The target is an arsenate reductase family protein from Aerococcus.

Target sequence: MLNALDLYGLKKCSTCQKVSKQLEAAGYDINWIDIRQTPPQAELIRAAVDQVWPDVKKLFNSSGQAYRQSGLKDKIPDMSKEDIVTTLAEDGMLIKRPFLSDGDHVSVGSREQALAQWLDQ

Starting nanobody, numbered sequentially along its chain: QVQLQESGGGLVQAGGSLRLSCAASGSTSSIFSMGWYRQAPGKEREFVAAINIRDNAAYRDSVKGRFTISRDNAKNTVYLQMNSLKPEDTAVYYCAAKTRTETGQSKYWGQGTQVTVSS

Co-folded model of the target and the binder:
């Protein structure tokens, strides 16, 4: 459906709520998906990895407990793209929120440049 | 199907104000969001502000606190109040409207109105 976006995040996440309201104002229908229960599929995560490669740290929720306890900070430089994709697909709490998709395109986070593809259309 | 007419552009000194208007006509009952975009010479068009039928508004970071979008549902019109204008705001400002039907959405553009902010 045109202008529908899947928002992978948490309803109690204030950043997710702010981004959702911005996109709704711009005319998007937001389908909320609990990222903890249902992480984005590997194909979508791979698209996100390709967008930021080689700076994949941008995809990680680095302030989150899951990330801090994972030891990933020191491992990421040596991980392949597929290692990154698998890791994020297996634990949605590692993914920076919100993760947005229209099925083909993706964005990660709340910065203006990440949201430009949705807002500037 | 939907026609958009912008007005209110012009030349203004830095620090000044302008109020843009965009009136929609035609098949307006399916409009669910209206907004403003701008394009400076040699640059890509960029989002400025939008407002939906629930009165949720969004703004580009660089205009927050200076610009206010509002709507008059009875007139099918949106306004952009632009305060504390800077030379960087110089651009052609375009109104856009998004319409929704059961299975389809469409986007309509106005012809644009020039805003020039002199230093």
């Amino acid at each position: 459906m045109l202008n529908a976006l899947d928002l992978y995040g948490l309803k109690k996440c204030s950043t997710c709520q702010k981004v959702s309201k911005q996109l709704e104002a711009a005319g998007y229908d937001i389908n909320w998906i609990d990222i903890r229960q249902t992480p984005p599929q590997a194909e979508l995560i791979r698209a996100a990895v390709d967008q930021v490669w080689p700076d994949v740290k941008k995809l990680f929720n680095s302030s989150g407990q899951a990330y801090r306890q994972s030891g990933l900070k020191d491992k990421i430089p040596d991980m392949s793209k597929e290692d990154i994709v698998t890791t994020l697909a297996e634990d949605g709490m590692l993914i920076k929120r919100p993760f947005l998709s229209d099925g083909d395109h993706v964005s990660v986070g709340s910065r203006e440049q990440a949201l430009a593809q949705w807002l500037d259309q | 199907q939907v026609q958009l007419q912008e007005s209110g552009g012009g030349l203004v000194q830095a620090g000044g104000s302008l109020r843009l208007s965009c009136a929609a006509s035609g098949s307006t009952s399916s409009i669910f969001s209206m907004g403003w975009y701008r394009q400076a010479p040699g640059k890509e068009r960029e989002f400025v502000a939008a407002i939906n039928i629930r009165d949720n508004a969004a703004y580009r970071d660089s205009v927050k606190g200076r610009f206010t979008i509002s709507r008059d549902n009875a007139k099918n019109t949106v306004y952009l109040q632009m305060n504390s204008l800077k030379p960087e705001d110089t651009a052609v400002y375009y109104c856009a409207a998004k319409t929704r039907t059961e299975t389809g959405q469409s986007k309509y553009w106005g012809q644009g109105t020039q805003v020039t902010v002199s230093s």

All structures and binding effects described here are computed predictions, not measurements.

## Mutant 1: R54Q and A57V

Q: What do R54Q and A57V, both in CDR2, do to the starting nanobody?

A: Together they are predicted to destabilize the complex greatly. Binder R54 has no lasting target contact, and A57 only grazes target A25. The mutant cannot be placed reliably on the target, and these sparse contacts do not explain why or single out either substitution.

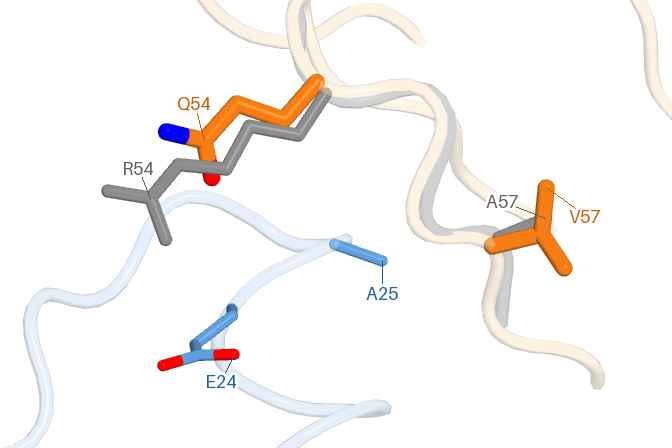
R54Q and A57V near target E24 and A25, with old side chains gray, new ones orange and target residues blue. The close-ups each come from a single predicted structure, whose polar contacts are dashed; only those that persist from model to model count as bonds in the text.

## Mutant 2: A58F

Q: How does an aromatic ring fare in CDR2, with A58F?

A: The prediction is strong destabilization. The methyl group of binder A58 rests against Q22 on a target helix. Phenylalanine leaves the binding position uncertain, perhaps because its ring is too large for that space.

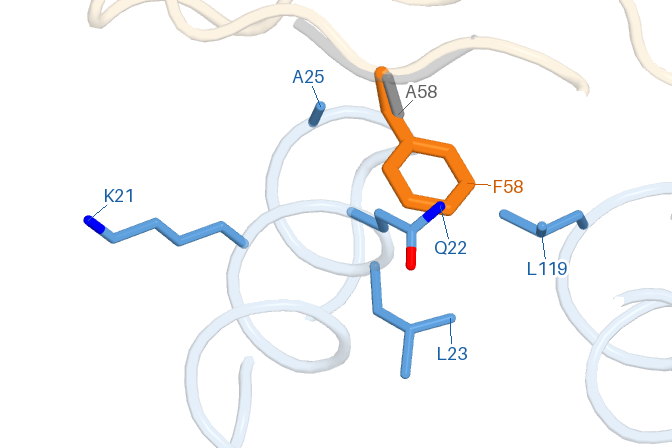
A58F overlaid on the earlier pose, with target Q22, A25 and L119.

## Mutant 3: R54T

Q: What happens with R54T alone?

A: It is predicted to destabilize the complex severely, leaving no dependable binding geometry. Binder R54 has no steady partner, so direct contacts do not explain this. Its positive charge may matter at longer range, since the nearby target surface includes acidic E24.

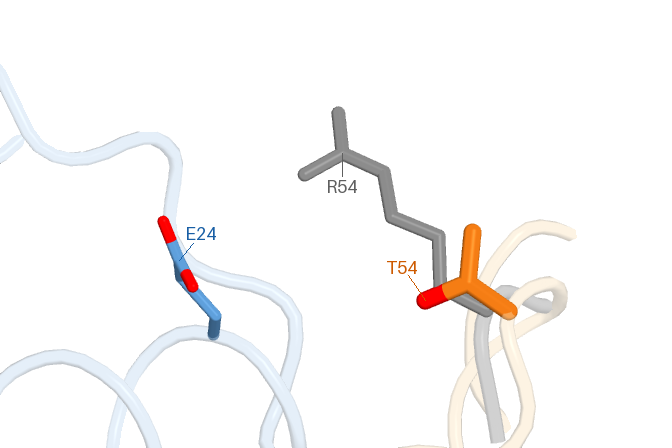
R54T beside target E24.

## Mutant 4: N56Y

Q: What is the effect of N56Y in CDR2?

A: The complex is predicted to be less stable. Binder N56 lightly brushes target K21, E24 and A25, while the tyrosine mutant has no well-defined placement. A bulky ring may be hard to accommodate beside this helix.

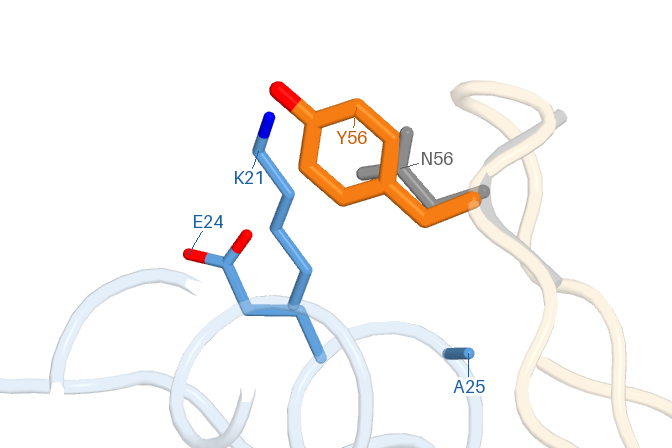
N56Y with target K21, E24 and A25.

## Mutant 5: K98V

Q: What follows from K98V in CDR3?

A: This substitution is predicted to stabilize the complex greatly. Binder K98 hydrogen-bonds to the backbone of target A26 and lies against G27; valine keeps only the G27 contact. Binder R100 also trades its salt bridge with target D29 for hydrogen bonds to the backbone of G27 and Y28. A compact nonpolar group may suit the surface at this glycine better than a long, charged one. K98V is carried forward.

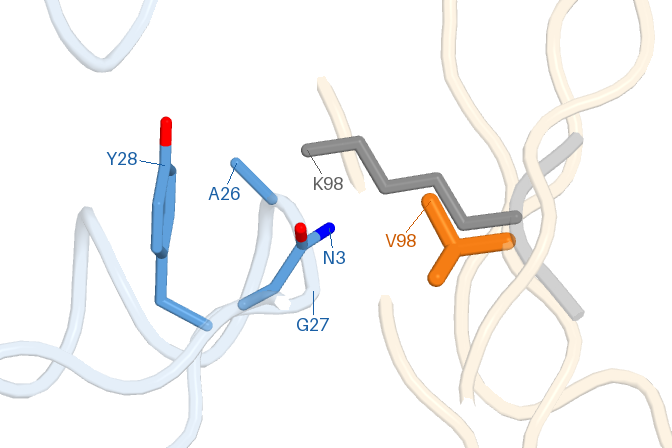
K98V with target N3, A26, G27 and Y28.

## Mutant 6: V98S

Q: How does V98S compare with the best design so far?

A: It is predicted to destabilize the complex sharply. Binder V98 covers target G27, whereas serine yields no trustworthy model of the interface. Being smaller and polar, serine probably cannot supply the same nonpolar contact.

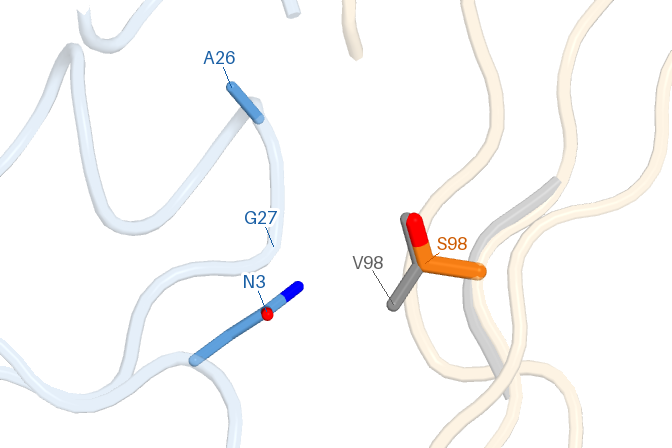
V98S overlaid on the earlier pose, with target N3, A26 and G27.

## Mutant 7: A50I and N52H

Q: What do A50I and N52H do together in CDR2?

A: A large loss of stability is predicted. Binder A50 sits against target A26, while binder N52 touches target A25 and hydrogen-bonds to the backbone of E24. The mutant's placement is unresolved. Either larger side chain could crowd the end of the helix, but their effects cannot be separated.

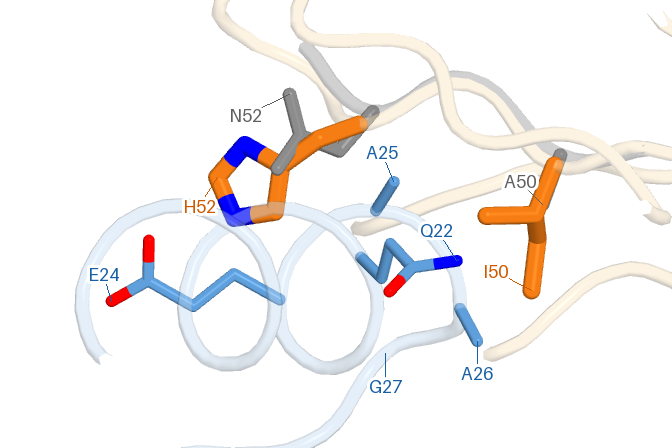
A50I and N52H overlaid on the earlier pose, with target E24, A25 and A26.

## Mutant 8: I51Y

Q: How does the complex respond to I51Y in CDR2?

A: It is predicted to become far less stable. Binder I51 makes only glancing contact with target A25, and tyrosine gives no reliable bound arrangement. This position usually faces a nanobody's core, so the ring might distort the loop from within.

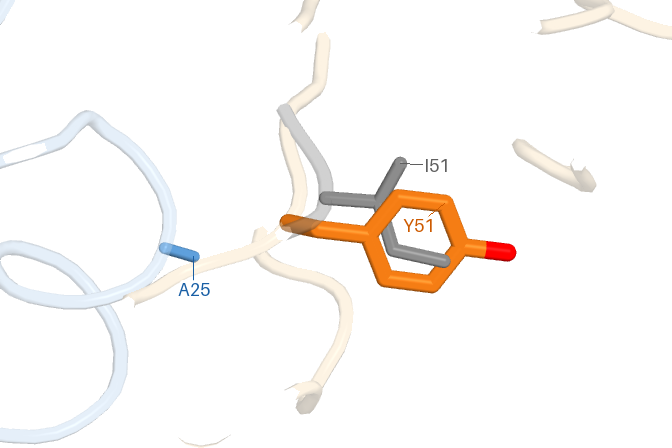
I51Y overlaid on the earlier pose, beside target A25.

## Mutant 9: A58S

Q: What does adding a hydroxyl through A58S do?

A: It is predicted to destabilize the complex strongly. Alanine's fit against target Q22 gives way to an uncertain binding position. Since both serine and phenylalanine fare badly, this site may need a side chain that is small as well as nonpolar.

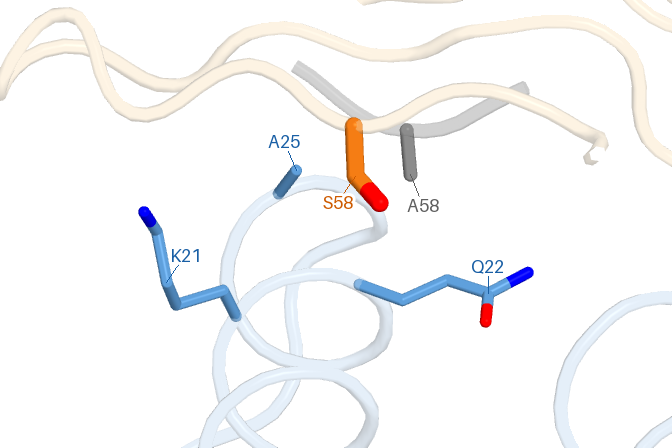
A58S with target K21, Q22 and A25.

## Mutant 10: N52L

Q: What happens when N52L replaces an amide with a similarly sized hydrocarbon?

A: Destabilization is predicted. Leucine still touches target A25 but cannot hydrogen-bond to the backbone of E24, a plausible cause of the loss. Elsewhere, binder F32 leaves target G27, and binder Y37 and F47 no longer lean on target D120. Binder R45 gains a backbone hydrogen bond with target Q121, but binder E46 meets the like charge of target D120.

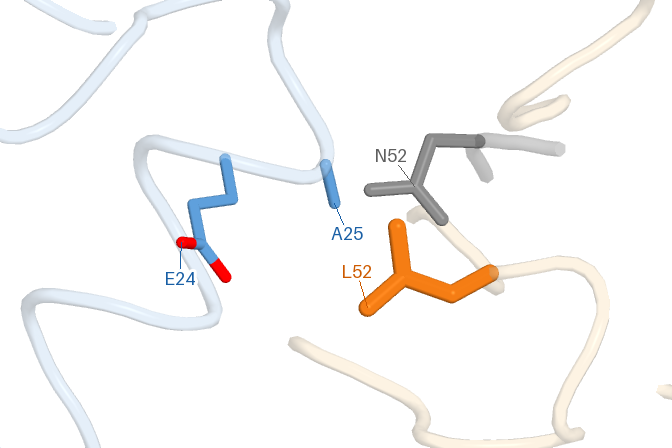
N52L with target E24 and A25.

## Mutant 11: F32M

Q: How does F32M in CDR1 fare?

A: It is predicted to stabilize the complex. Binder F32 rests on target G27, whereas methionine has no persistent target contact. Binder R100 also loses its hydrogen bonds to the backbone of target G27 and Y28, so the contacts do not explain the gain. F32M joins K98V in the best design so far.

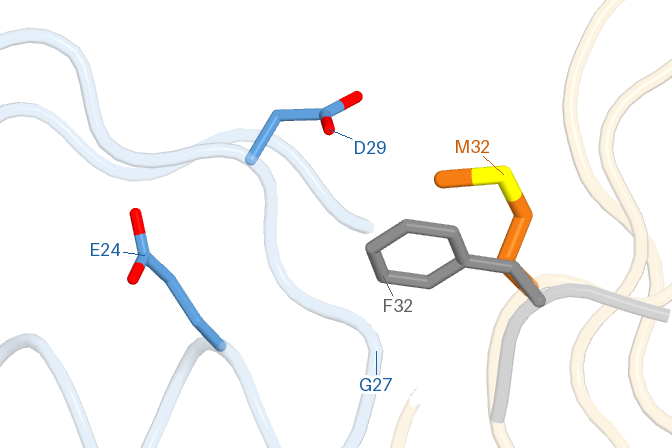
F32M with target E24, G27 and D29.

## Mutant 12: N56D and A58I

Q: What is the combined effect of N56D and A58I?

A: The pair is predicted to destabilize the complex. Where binder N56 only skims the helix, aspartate presses on target A25 and brings a negative charge close to E24. Isoleucine extends alanine's contact with target Q22 to A25 and L119. Charge repulsion or crowding may outweigh the added contact.

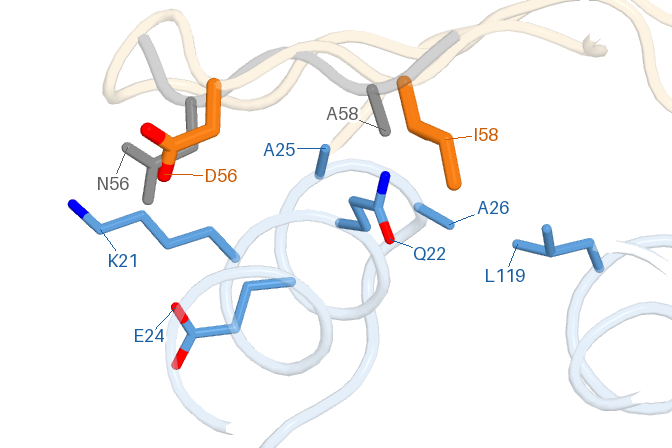
N56D and A58I with target Q22, E24, A25 and L119.

## Mutant 13: V98L

Q: What does one more carbon do in V98L?

A: The computed complex is much less stable. Valine sits against target G27, but the leucine mutant cannot be positioned with confidence. Taken with lysine and serine, this suggests that the site favors valine's short, branched shape as well as its nonpolar character.

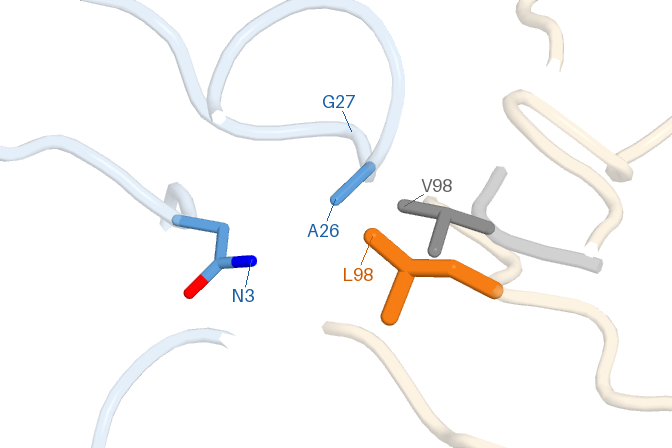
V98L with target N3, A26 and G27.

## Mutant 14: I51L and A58I

Q: What results from pairing I51L with A58I?

A: They are predicted to destabilize the complex greatly. The nanobody shifts, and neither new side chain holds a contact, losing the light touch on target A25 and the fit against Q22. Binder A50 also leaves target A26. Binder K64 moves away from the like charge of target K18, but any relief appears insufficient. Neither substitution can be blamed alone.

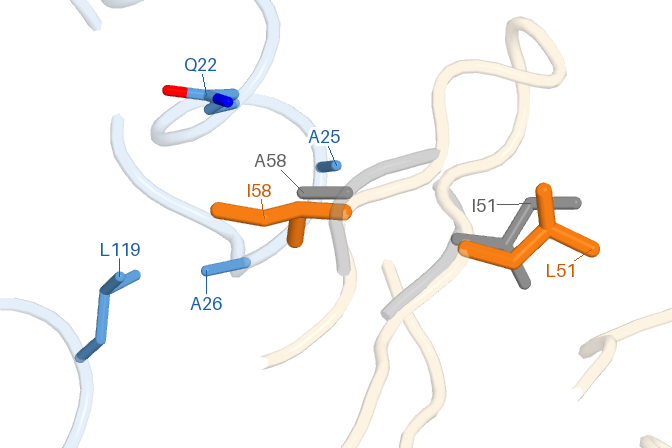
I51L and A58I with target Q22, A25, A26 and L119.

## Mutant 15: A50R and K107T

Q: How do A50R in CDR2 and K107T in CDR3 fare together?

A: Severe destabilization is predicted. Beforehand, binder A50 nestles against target A26, and binder K107 just reaches target Q121; afterward, no clear binding mode emerges. Arginine may be too large for alanine's place, although K107T could also contribute.

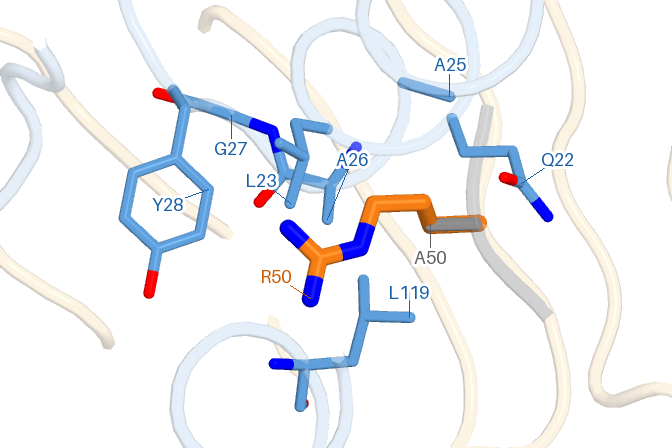
A50R overlaid on the earlier pose, with target Q22, A26 and L119.

## Mutant 16: R54K and A57I

Q: What do R54K and A57I do in CDR2?

A: They are predicted to stabilize the complex. Lysine loses arginine's faint contact with target E24, and isoleucine grazes target A25 much as alanine does. Neighboring binder N56 now settles against target A25. The pair may adjust the loop while preserving the positive charge that R54Q and R54T remove, though neither is tested alone. Both are carried forward.

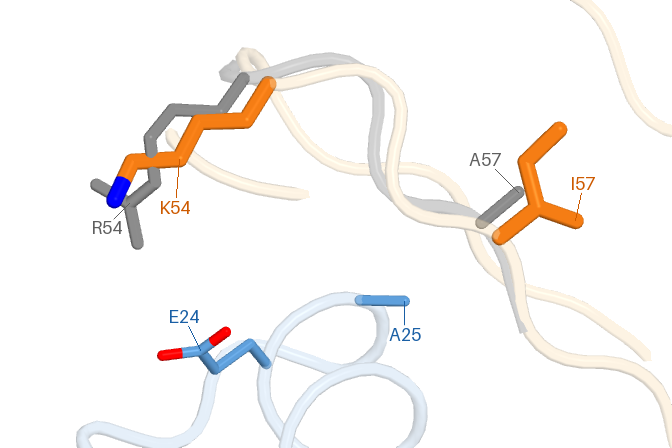
R54K and A57I with target E24 and A25.

## Mutant 17: Q105Y

Q: What is the effect of Q105Y in CDR3?

A: Predicted stability is about the same. Binder Q105 lies against target L2 and N3 and hydrogen-bonds to D29. Tyrosine keeps these interactions and also leans on D29, so either side chain seems able to fill the role. Glutamine stays.

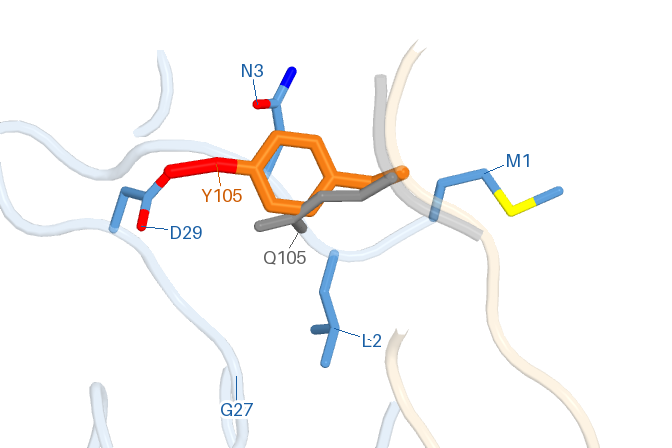
Q105Y with target L2, N3 and D29.

## Mutant 18: K107N

Q: How does K107N compare with the best design so far?

A: It is predicted to destabilize the complex. Binder K107 hydrogen-bonds to the backbone of Q121 at the target's C-terminus, whereas asparagine only brushes target N3. The shorter, neutral side chain probably lacks the reach or charge for that interaction.

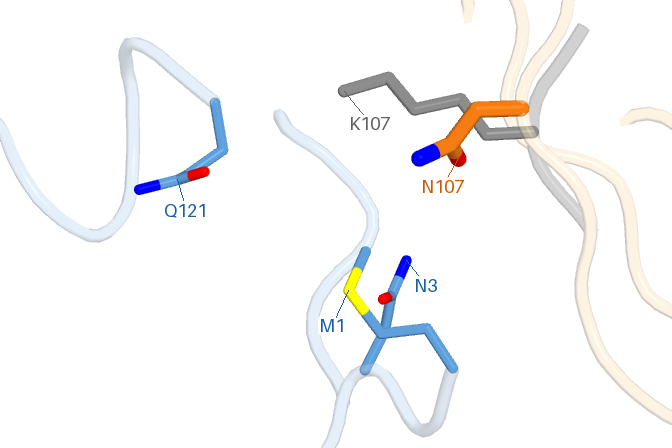
K107N with target M1, N3 and Q121.

## What this target wants

The best design overall is mutant 16, which carries F32M, R54K, A57I and K98V and is predicted to form a far more stable complex than the starting nanobody.

Final sequence: QVQLQESGGGLVQAGGSLRLSCAASGSTSSIMSMGWYRQAPGKEREFVAAINIKDNIAYRDSVKGRFTISRDNAKNTVYLQMNSLKPEDTAVYYCAAVTRTETGQSKYWGQGTQVTVSS

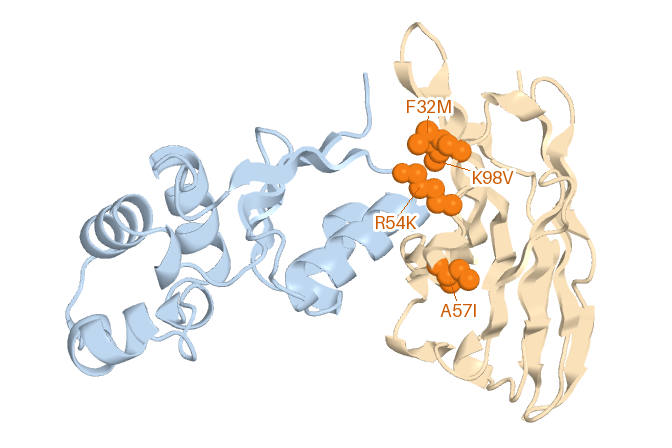
The whole final complex, with the target pale blue, the binder pale orange and side chains that differ from the start as orange spheres.

The predictions favor a close fit around target Q22 to G27, where a helix ends in a loop. Compact nonpolar binder residues suit this surface: A58 against target Q22, A50 against target A26 and V98 against target G27. Both larger and polar replacements are disfavored at 58 and 98, while the evidence against bulk at 50 comes only from paired substitutions.

Polar side chains anchor the modelled interface to the target's backbone, with binder S33, N52 and K107 bonding to target A25, E24 and Q121, respectively. Binder R100 forms a salt bridge with target D29, which either glutamine or tyrosine at binder position 105 can also reach. In the binder's framework, Y37 and F47 meet target D120, and D61 meets target E112. These framework residues, like S33 and R100, are not varied here.

At the binder's edge, the predictions favor methionine over phenylalanine at 32 and a positive charge at 54, with K54 and I57 the best pairing tried. They argue against tyrosine at 51 or 56 and, less certainly, against an acidic side chain beside target E24.